Researcher: The target is the PBS-linker domain of the phycocyanin-associated 32.1 kDa phycobilisome rod linker from Nostoc sp.

Its sequence: AITTAASRLGTEPFSDAPKVELRPKASREEVESVIRAVYRHVLGNDYILASERLVSAESLLRDGNLTVREFVRSVAKSELYKKKFFYNSFQTRLIELNYKHLLGRAPYDESEVVYHLDLYQNKGYDAEIDSYIDSWEYQSNFGDNVVPYYRGFETQVGQKTAGFNRIFRLYRGYANSDR

The starting nanobody, numbered sequentially: EVQLVESGGGLVQPGGSLRLSCAASGRTFSRYAMAWYRQAPGKGRELVAGILNNGSTKYADSVKGRFTISRDNAKNTLYLQMNSLRPEDTAVYYCVAAPGTADIYPIRRDDPGVYWGQGTLVTVSS

Predicted structure:
């Protein structure tokens, strides 16, 4: 039996799973794999109910009329995402989750959180979501067609984010047994 | 707390070169996007060049091919090599440290979580 203690402390086994990317001329199976990966990563669920699916955005992605980046944007602006993470959370918690879901990391420190708090207050929810997806960091790491993923297991240990590493672990809690 | 101190400004003839440096304090440098902004007399601040912690760069169209931004994370120092200087490059140049996500909205002097140096004057004149 494999102990779960090592995975709880940020010593998760190295992910050998390949990055999920939508390639040109992707097969139907490849597109469905991309869709599942976006829902799993951005919504934090291993599976999604049929009633929760973004049927129109999925259709555009299948037809080649939407990139993965734009599909991620649609999910992050959806009522489902808002119900899970926005309506019942303090804004600072949402910002931490947006970093995880859309950039694959926790905020490095309070300055990133404060920047996004101000952005939300002045420009609103949609602009705050767009700031992650349209960022230079997003483009550099994921481009238009790589599904966002958690970026490196050691970055959490080196971060100066009082309390943020704890929140990152608690968010992953039902897959992480450090309770 | 982040402190940014620029140096290297001065008077230079058109066609000349200048290298700006920005010394940054602490760990913030290696984790954040860094940039040079400039403000000409009577004008607003504008992005000159930016560089991410992974080394990716961007440049204003007006300086492409003439200016080079670089960073030395071991020395916590940001550089701007300015070649083929023109009178319209005359401005106060500011070192900026900002979240990588800040690049889709104008960075303003009073934006929270963004740090500015005090500026160094570059004058390009005969």

Modeller: Every structure and effect described here is computed by a model, not measured.

Researcher: The first trial makes Y32->R, P106->L and P112->A in the binder. Y32 in CDR1 hydrogen-bonds to target D109. In CDR3, P106 has no lasting contact and P112 rests on target V114 and D118. Does the predicted grip weaken or strengthen?

Modeller: It strengthens, and this becomes the baseline. R32 forms a salt bridge with target D109 and a hydrogen bond to S111. A112 keeps proline's contacts, and binder D111 no longer sits near the like charge of target D118. Better charge pairing probably helps, though no substitution is isolated.

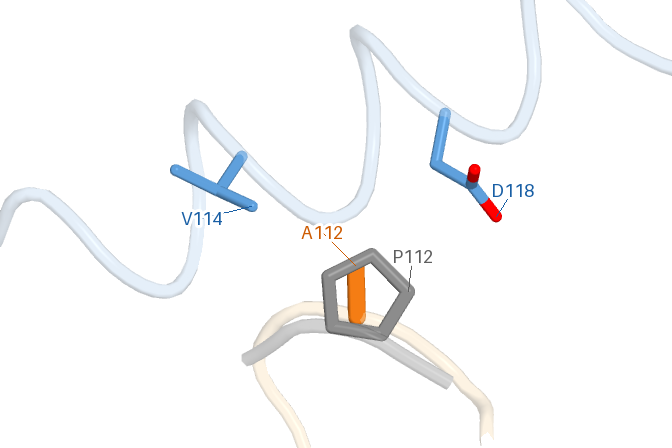
P112->A beside target V114 and D118, with the old side chain gray, the new one orange and target residues blue. The close-ups each come from a single predicted structure, whose polar contacts are dashed; the discussion ignores those that don't recur across predictions.

Researcher: S56 in CDR2 grazes target W136 and S140, while G100 in CDR3 grazes target E112, S135, W136 and E137. Do S56->N and G100->N give a stronger predicted binder?

Modeller: No, it is about as strong, so the baseline stays. N56 hydrogen-bonds to target S140 and N100 to target E137. Packing lost elsewhere may offset these bonds.

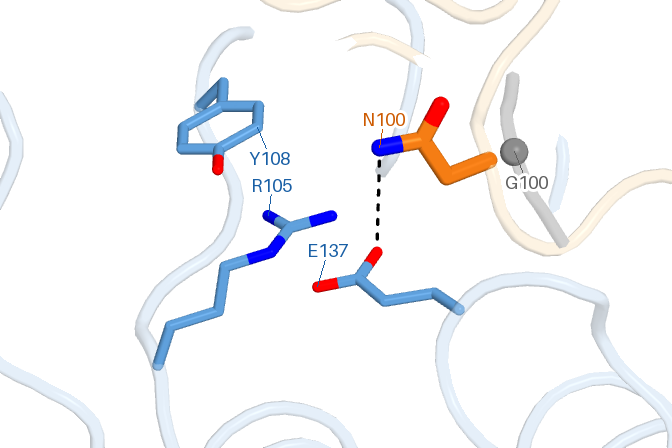
G100->N with target R105, Y108 and E137.

Researcher: A102 in CDR3 lies against target Y115. Is predicted binding better, worse or the same with A102->I?

Modeller: Better, and I102 is carried forward. It meets the same tyrosine, and binder S56 gains a hydrogen bond to target W136. The larger hydrophobic side chain probably covers the tyrosine ring more fully.

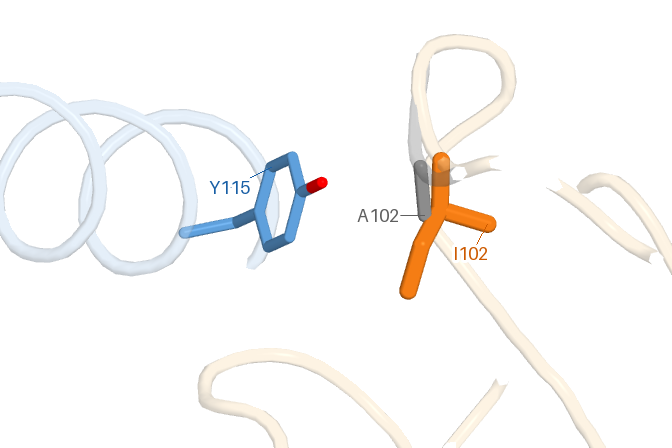
A102->I with target Y115.

Researcher: Next come A33->G, S56->N and I104->L. A33 in CDR1 has no stable contact, while S56 and CDR3's I104 both touch target W136. Is predicted binding worse than the baseline's?

Modeller: Yes, far worse. N56 bonds to target S140 instead, L104 still meets target W136, and binder R108 approaches the like charge of target K123. That repulsion or a more flexible backbone at G33 could contribute.

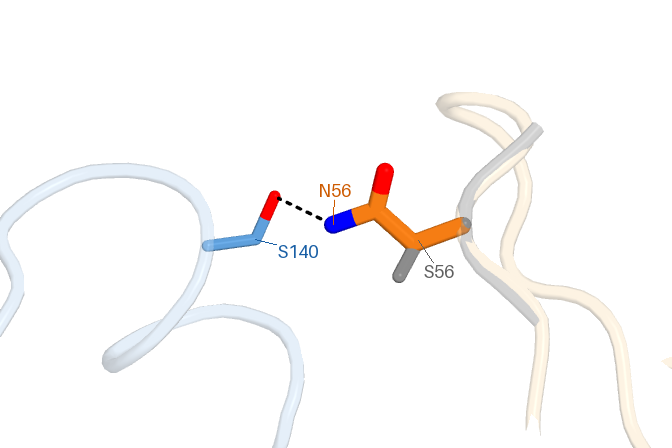
S56->N with target S140, the old binder laid onto the new pose.

Researcher: G50 in CDR2 only brushes target W136, to which S56 hydrogen-bonds. Do G50->I and S56->L weaken or strengthen the modelled grip?

Modeller: They weaken it greatly, leaving no reliable pose. Leucine cannot make serine's side-chain hydrogen bond, and branched isoleucine may fit poorly, but their effects cannot be separated.

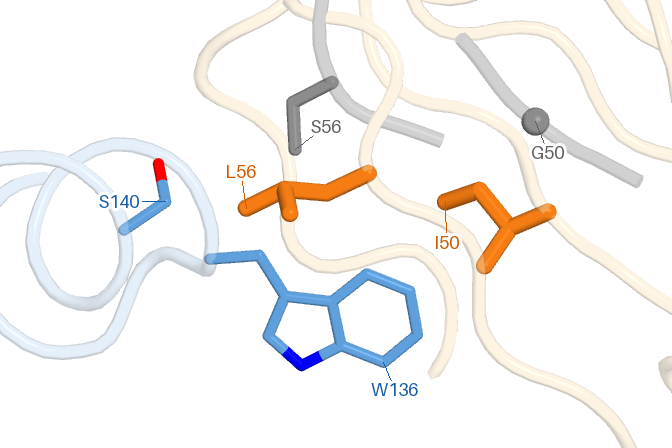
S56->L and G50->I with target W136 and S140.

Researcher: Does G50->S alone, at that light contact with target W136, make a stronger predicted binder?

Modeller: No, a weaker one. S50 hardly reaches the tryptophan either. Although CDR1 gains some contacts, the hydrogen bonds from binder T28 to target D109 and binder S56 to target W136 disappear. Serine may add polarity without useful packing.

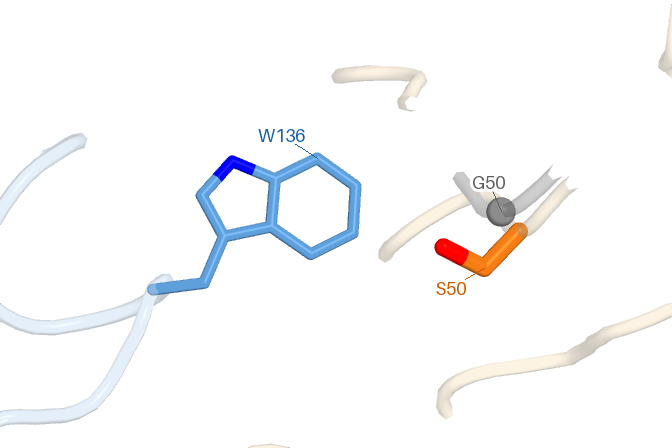
G50->S with target W136.

Researcher: T101 in CDR3 nestles among target Y99, H116, Y132 and S135, hydrogen-bonding to the histidine. Is T101->L predicted to bind better, worse or the same?

Modeller: Far worse, with no dependable pose. Leucine removes the hydroxyl and adds bulk, so this site probably needs a small polar side chain.

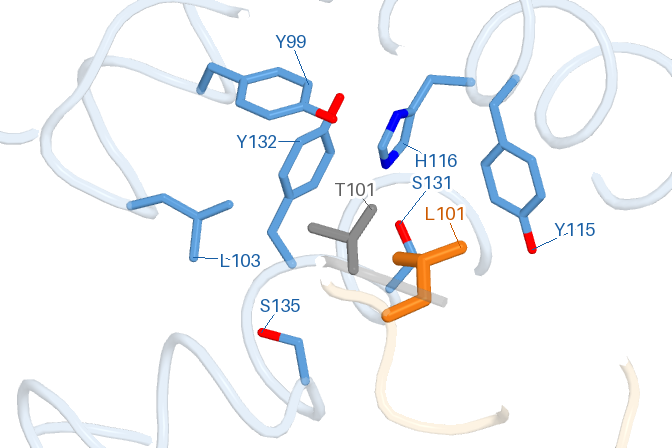
T101->L with target Y99, L103, Y115, H116, S131, Y132 and S135.

Researcher: L52 in CDR2 leans on target W136. Is L52->N expected to bind worse than the baseline?

Modeller: Yes, much worse. N52 still touches the tryptophan, but the pose shifts, bringing in target Q156. Binder N53, N54 and S56 lose their hydrogen bonds to target Y108, S140 and W136, respectively. A small amide probably anchors the loop on that ring less well than leucine.

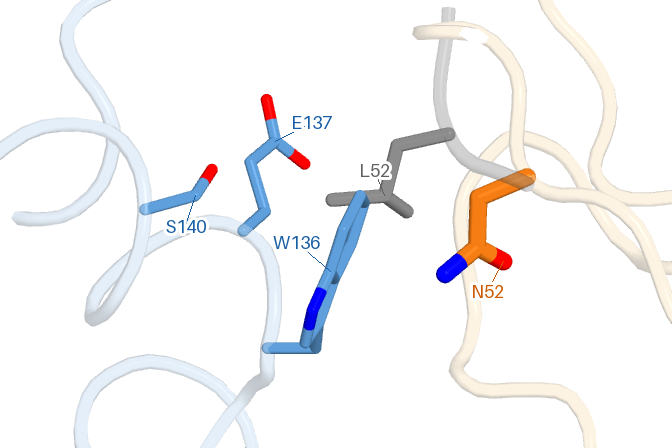
L52->N with target W136, E137 and S140.

Researcher: In CDR3, G100 skims target E112 and S135 to E137, I102 rests on target Y115, and the binder's own Y115 brushes target S111. What do G100->R, I102->F and Y115->S do to the predicted grip?

Modeller: They weaken it sharply, and the binder's placement becomes uncertain. Two enlarged side chains might crowd the loop, but any of the three could be responsible.

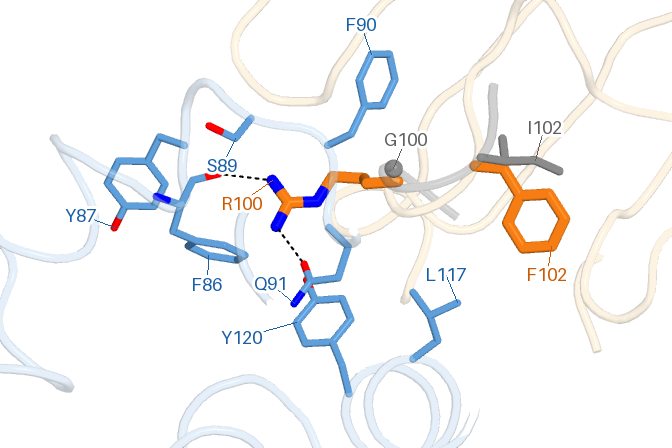
G100->R and I102->F with target F86, Y87, F90, L117 and Y120, the old binder laid onto the new pose.

Researcher: N54 in CDR2 hydrogen-bonds to target S140, and G100 has those same light contacts. Is the variant with N54->S and G100->R a stronger predicted binder?

Modeller: No, far weaker, with no trustworthy pose. Arginine at 100 is common to both setbacks, suggesting that it fits badly, though shortening residue 54 may also cost a hydrogen bond.

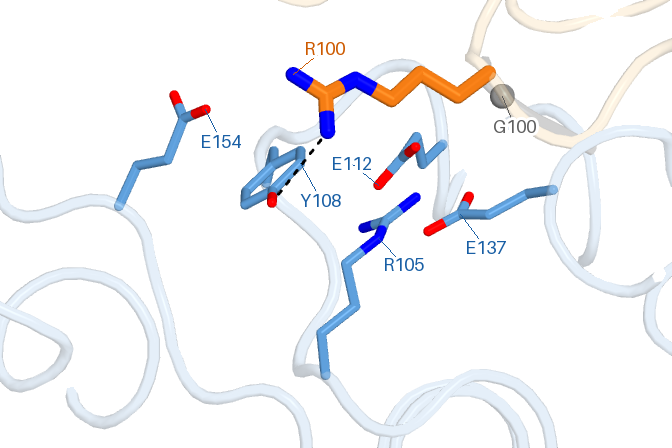
G100->R with target R105, Y108, E112, E137 and E154.

Researcher: G50 just reaches target W136, and P99 in CDR3 sits against target E112 and Y115. With G50->F and P99->W, is predicted binding better, worse or the same?

Modeller: Slightly better, and both enter the baseline. F50 packs against target W136, W99 spans target D109, S111 and E112, and T101 gains a hydrogen bond to target Y99. However, binder R32 loses its salt bridge and hydrogen bond, and T28 its hydrogen bond. The added aromatic packing may only narrowly outweigh those losses.

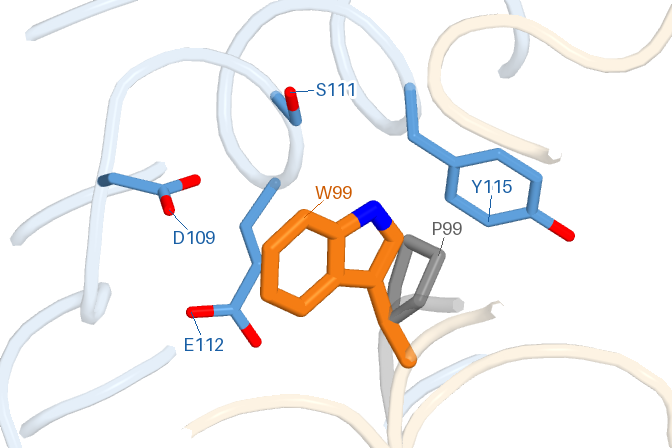
P99->W with target D109, S111, E112 and Y115.

Researcher: K58 in CDR2 lies along target W136, and I102 against target Y115. Do K58->F and I102->F make modelled binding worse?

Modeller: Yes, far worse, and no convincing pose emerges. Rigid rings may not fit where aliphatic chains do, even beside aromatic partners. Both trials containing F102 fare badly, but neither isolates it.

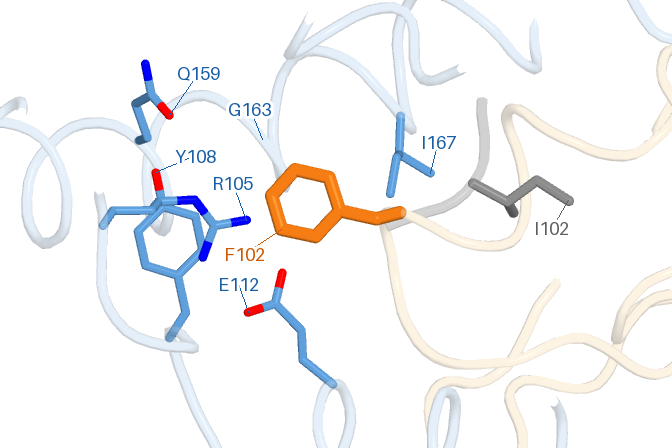
I102->F with target R105, Y108, E112, Q159, G163 and I167, the old binder laid onto the new pose.

Researcher: In this baseline, S56 only grazes target W136 and S140. Does S56->N alone weaken or strengthen the predicted grip?

Modeller: Neither, it is essentially unchanged, so serine stays. N56 hydrogen-bonds to target S140, and binder N53 to target T155. These bonds may merely replace bonds to water. Although the baseline differs, this tolerance points to A33->G or I104->L as the trouble in their earlier trial.

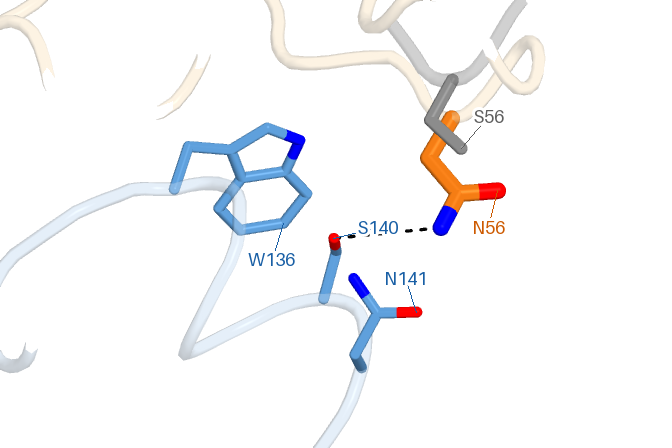
S56->N with target W136, S140 and N141.

Researcher: G100 now lightly touches target S135, W136 and E137. Is the G100->Y variant predicted to be stronger?

Modeller: No, far weaker, with no settled pose. Since asparagine is tolerated here in combination, while tyrosine and both arginine variants fare badly, the likely limit is room for a large side chain.

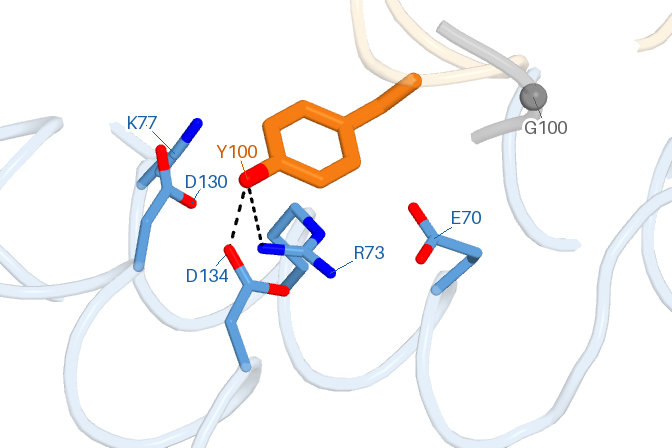
G100->Y with target E70, R73, K77, D130 and D134, the old binder laid onto the new pose.

Researcher: F50 contacts target W136, W99 covers target D109, S111 and E112, and D103 in CDR3 brushes target Y115. Do F50->G, W99->P and D103->L leave predicted binding better, worse or the same?

Modeller: Far worse, without a reliable placement. The two reversions alone restore the previous baseline, which is only slightly behind, so D103->L is the likely cause. Its faint contact does not explain this; perhaps aspartate supports the loop's shape.

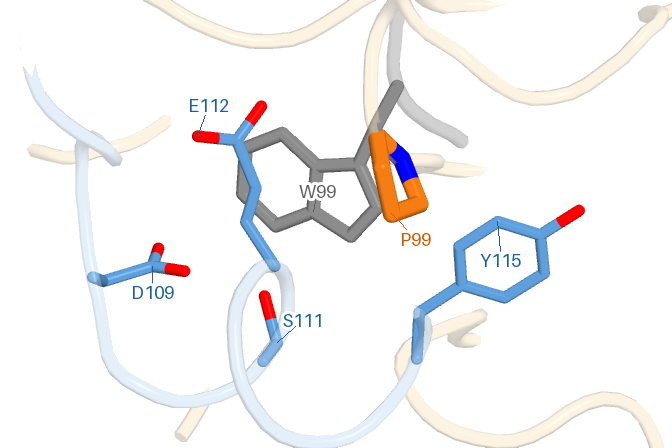
W99->P with target D109, S111, E112 and Y115.

Researcher: T28 in CDR1 grazes target D109, L52 meets target W136 and E137, and W99 has the contacts just described. Are T28->S, L52->Y and W99->F together worse for predicted binding?

Modeller: No, the result is comparable, and the baseline stands. S28 has no lasting contact. Y52 keeps leucine's partners and hydrogen-bonds to target E137, F99 rests on target E112 and Y115, and binder R32 regains its salt bridge. Binder N53 loses its bond to target Y108. These rings seem to be workable alternatives.

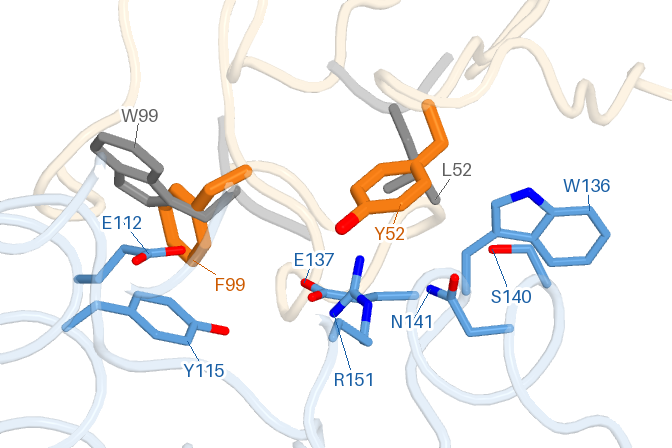
L52->Y and W99->F with target E112, Y115, W136, E137 and S140.

Researcher: F50 sits against target W136 and A112 against target V114. Do F50->Y and A112->Y weaken or strengthen the computed grip?

Modeller: They weaken it severely, and the pose is uncertain. A hydroxyl at 50 could be buried without a partner, or a ring at 112 could be too large; the trial cannot distinguish these.

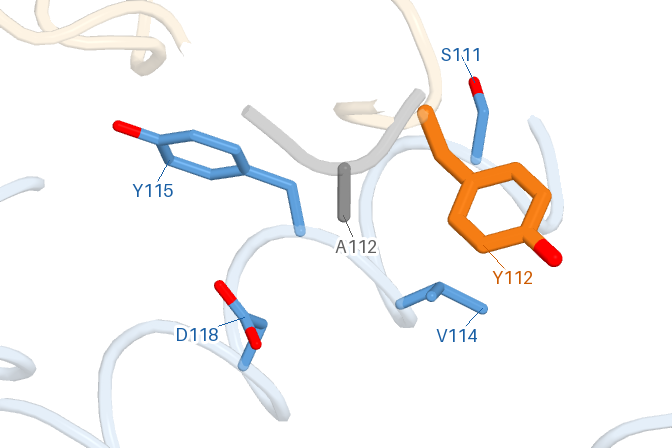
A112->Y with target S111, V114, Y115 and D118.

Researcher: Which design is best overall?

Modeller: The one carrying Y32->R, G50->F, P99->W, A102->I, P106->L and P112->A. It is predicted to bind far better than the start, with moderate confidence in its interface.

Its sequence: EVQLVESGGGLVQPGGSLRLSCAASGRTFSRRAMAWYRQAPGKGRELVAFILNNGSTKYADSVKGRFTISRDNAKNTLYLQMNSLRPEDTAVYYCVAAWGTIDIYLIRRDDAGVYWGQGTLVTVSS

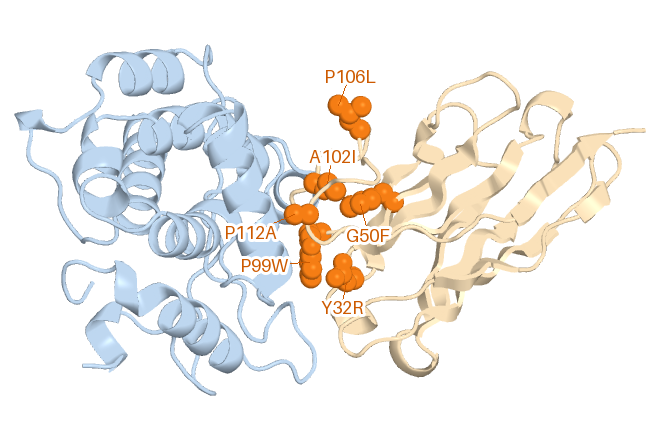
The whole final complex, with the target pale blue, the binder pale orange and side chains that differ from the start as orange spheres.

Researcher: What does this target want from a binder?

Modeller: The predictions favor nonpolar packing around two target rings: W136, met by binder F50, L52 and K58, and Y115, met by binder I102. They also favor a small hydrogen-bonding residue, T101, among target Y99, H116 and Y132. The acidic stretch from target D109 to E112 accepts a salt bridge from binder R32 or an aromatic ring at binder position 99. Binder R31 and N53 hold target Y108, while the small A112 meets target V114.

On the binder, the predictions argue against bulky side chains at 100 and 101, serine at 50, asparagine at 52 and leucine at 103. New rings at 58, 102 and 112, and isoleucine or tyrosine at 50, are suspect only from combined substitutions. Overall, they favor a well-sized hydrophobic fit over extra hydrogen bonds.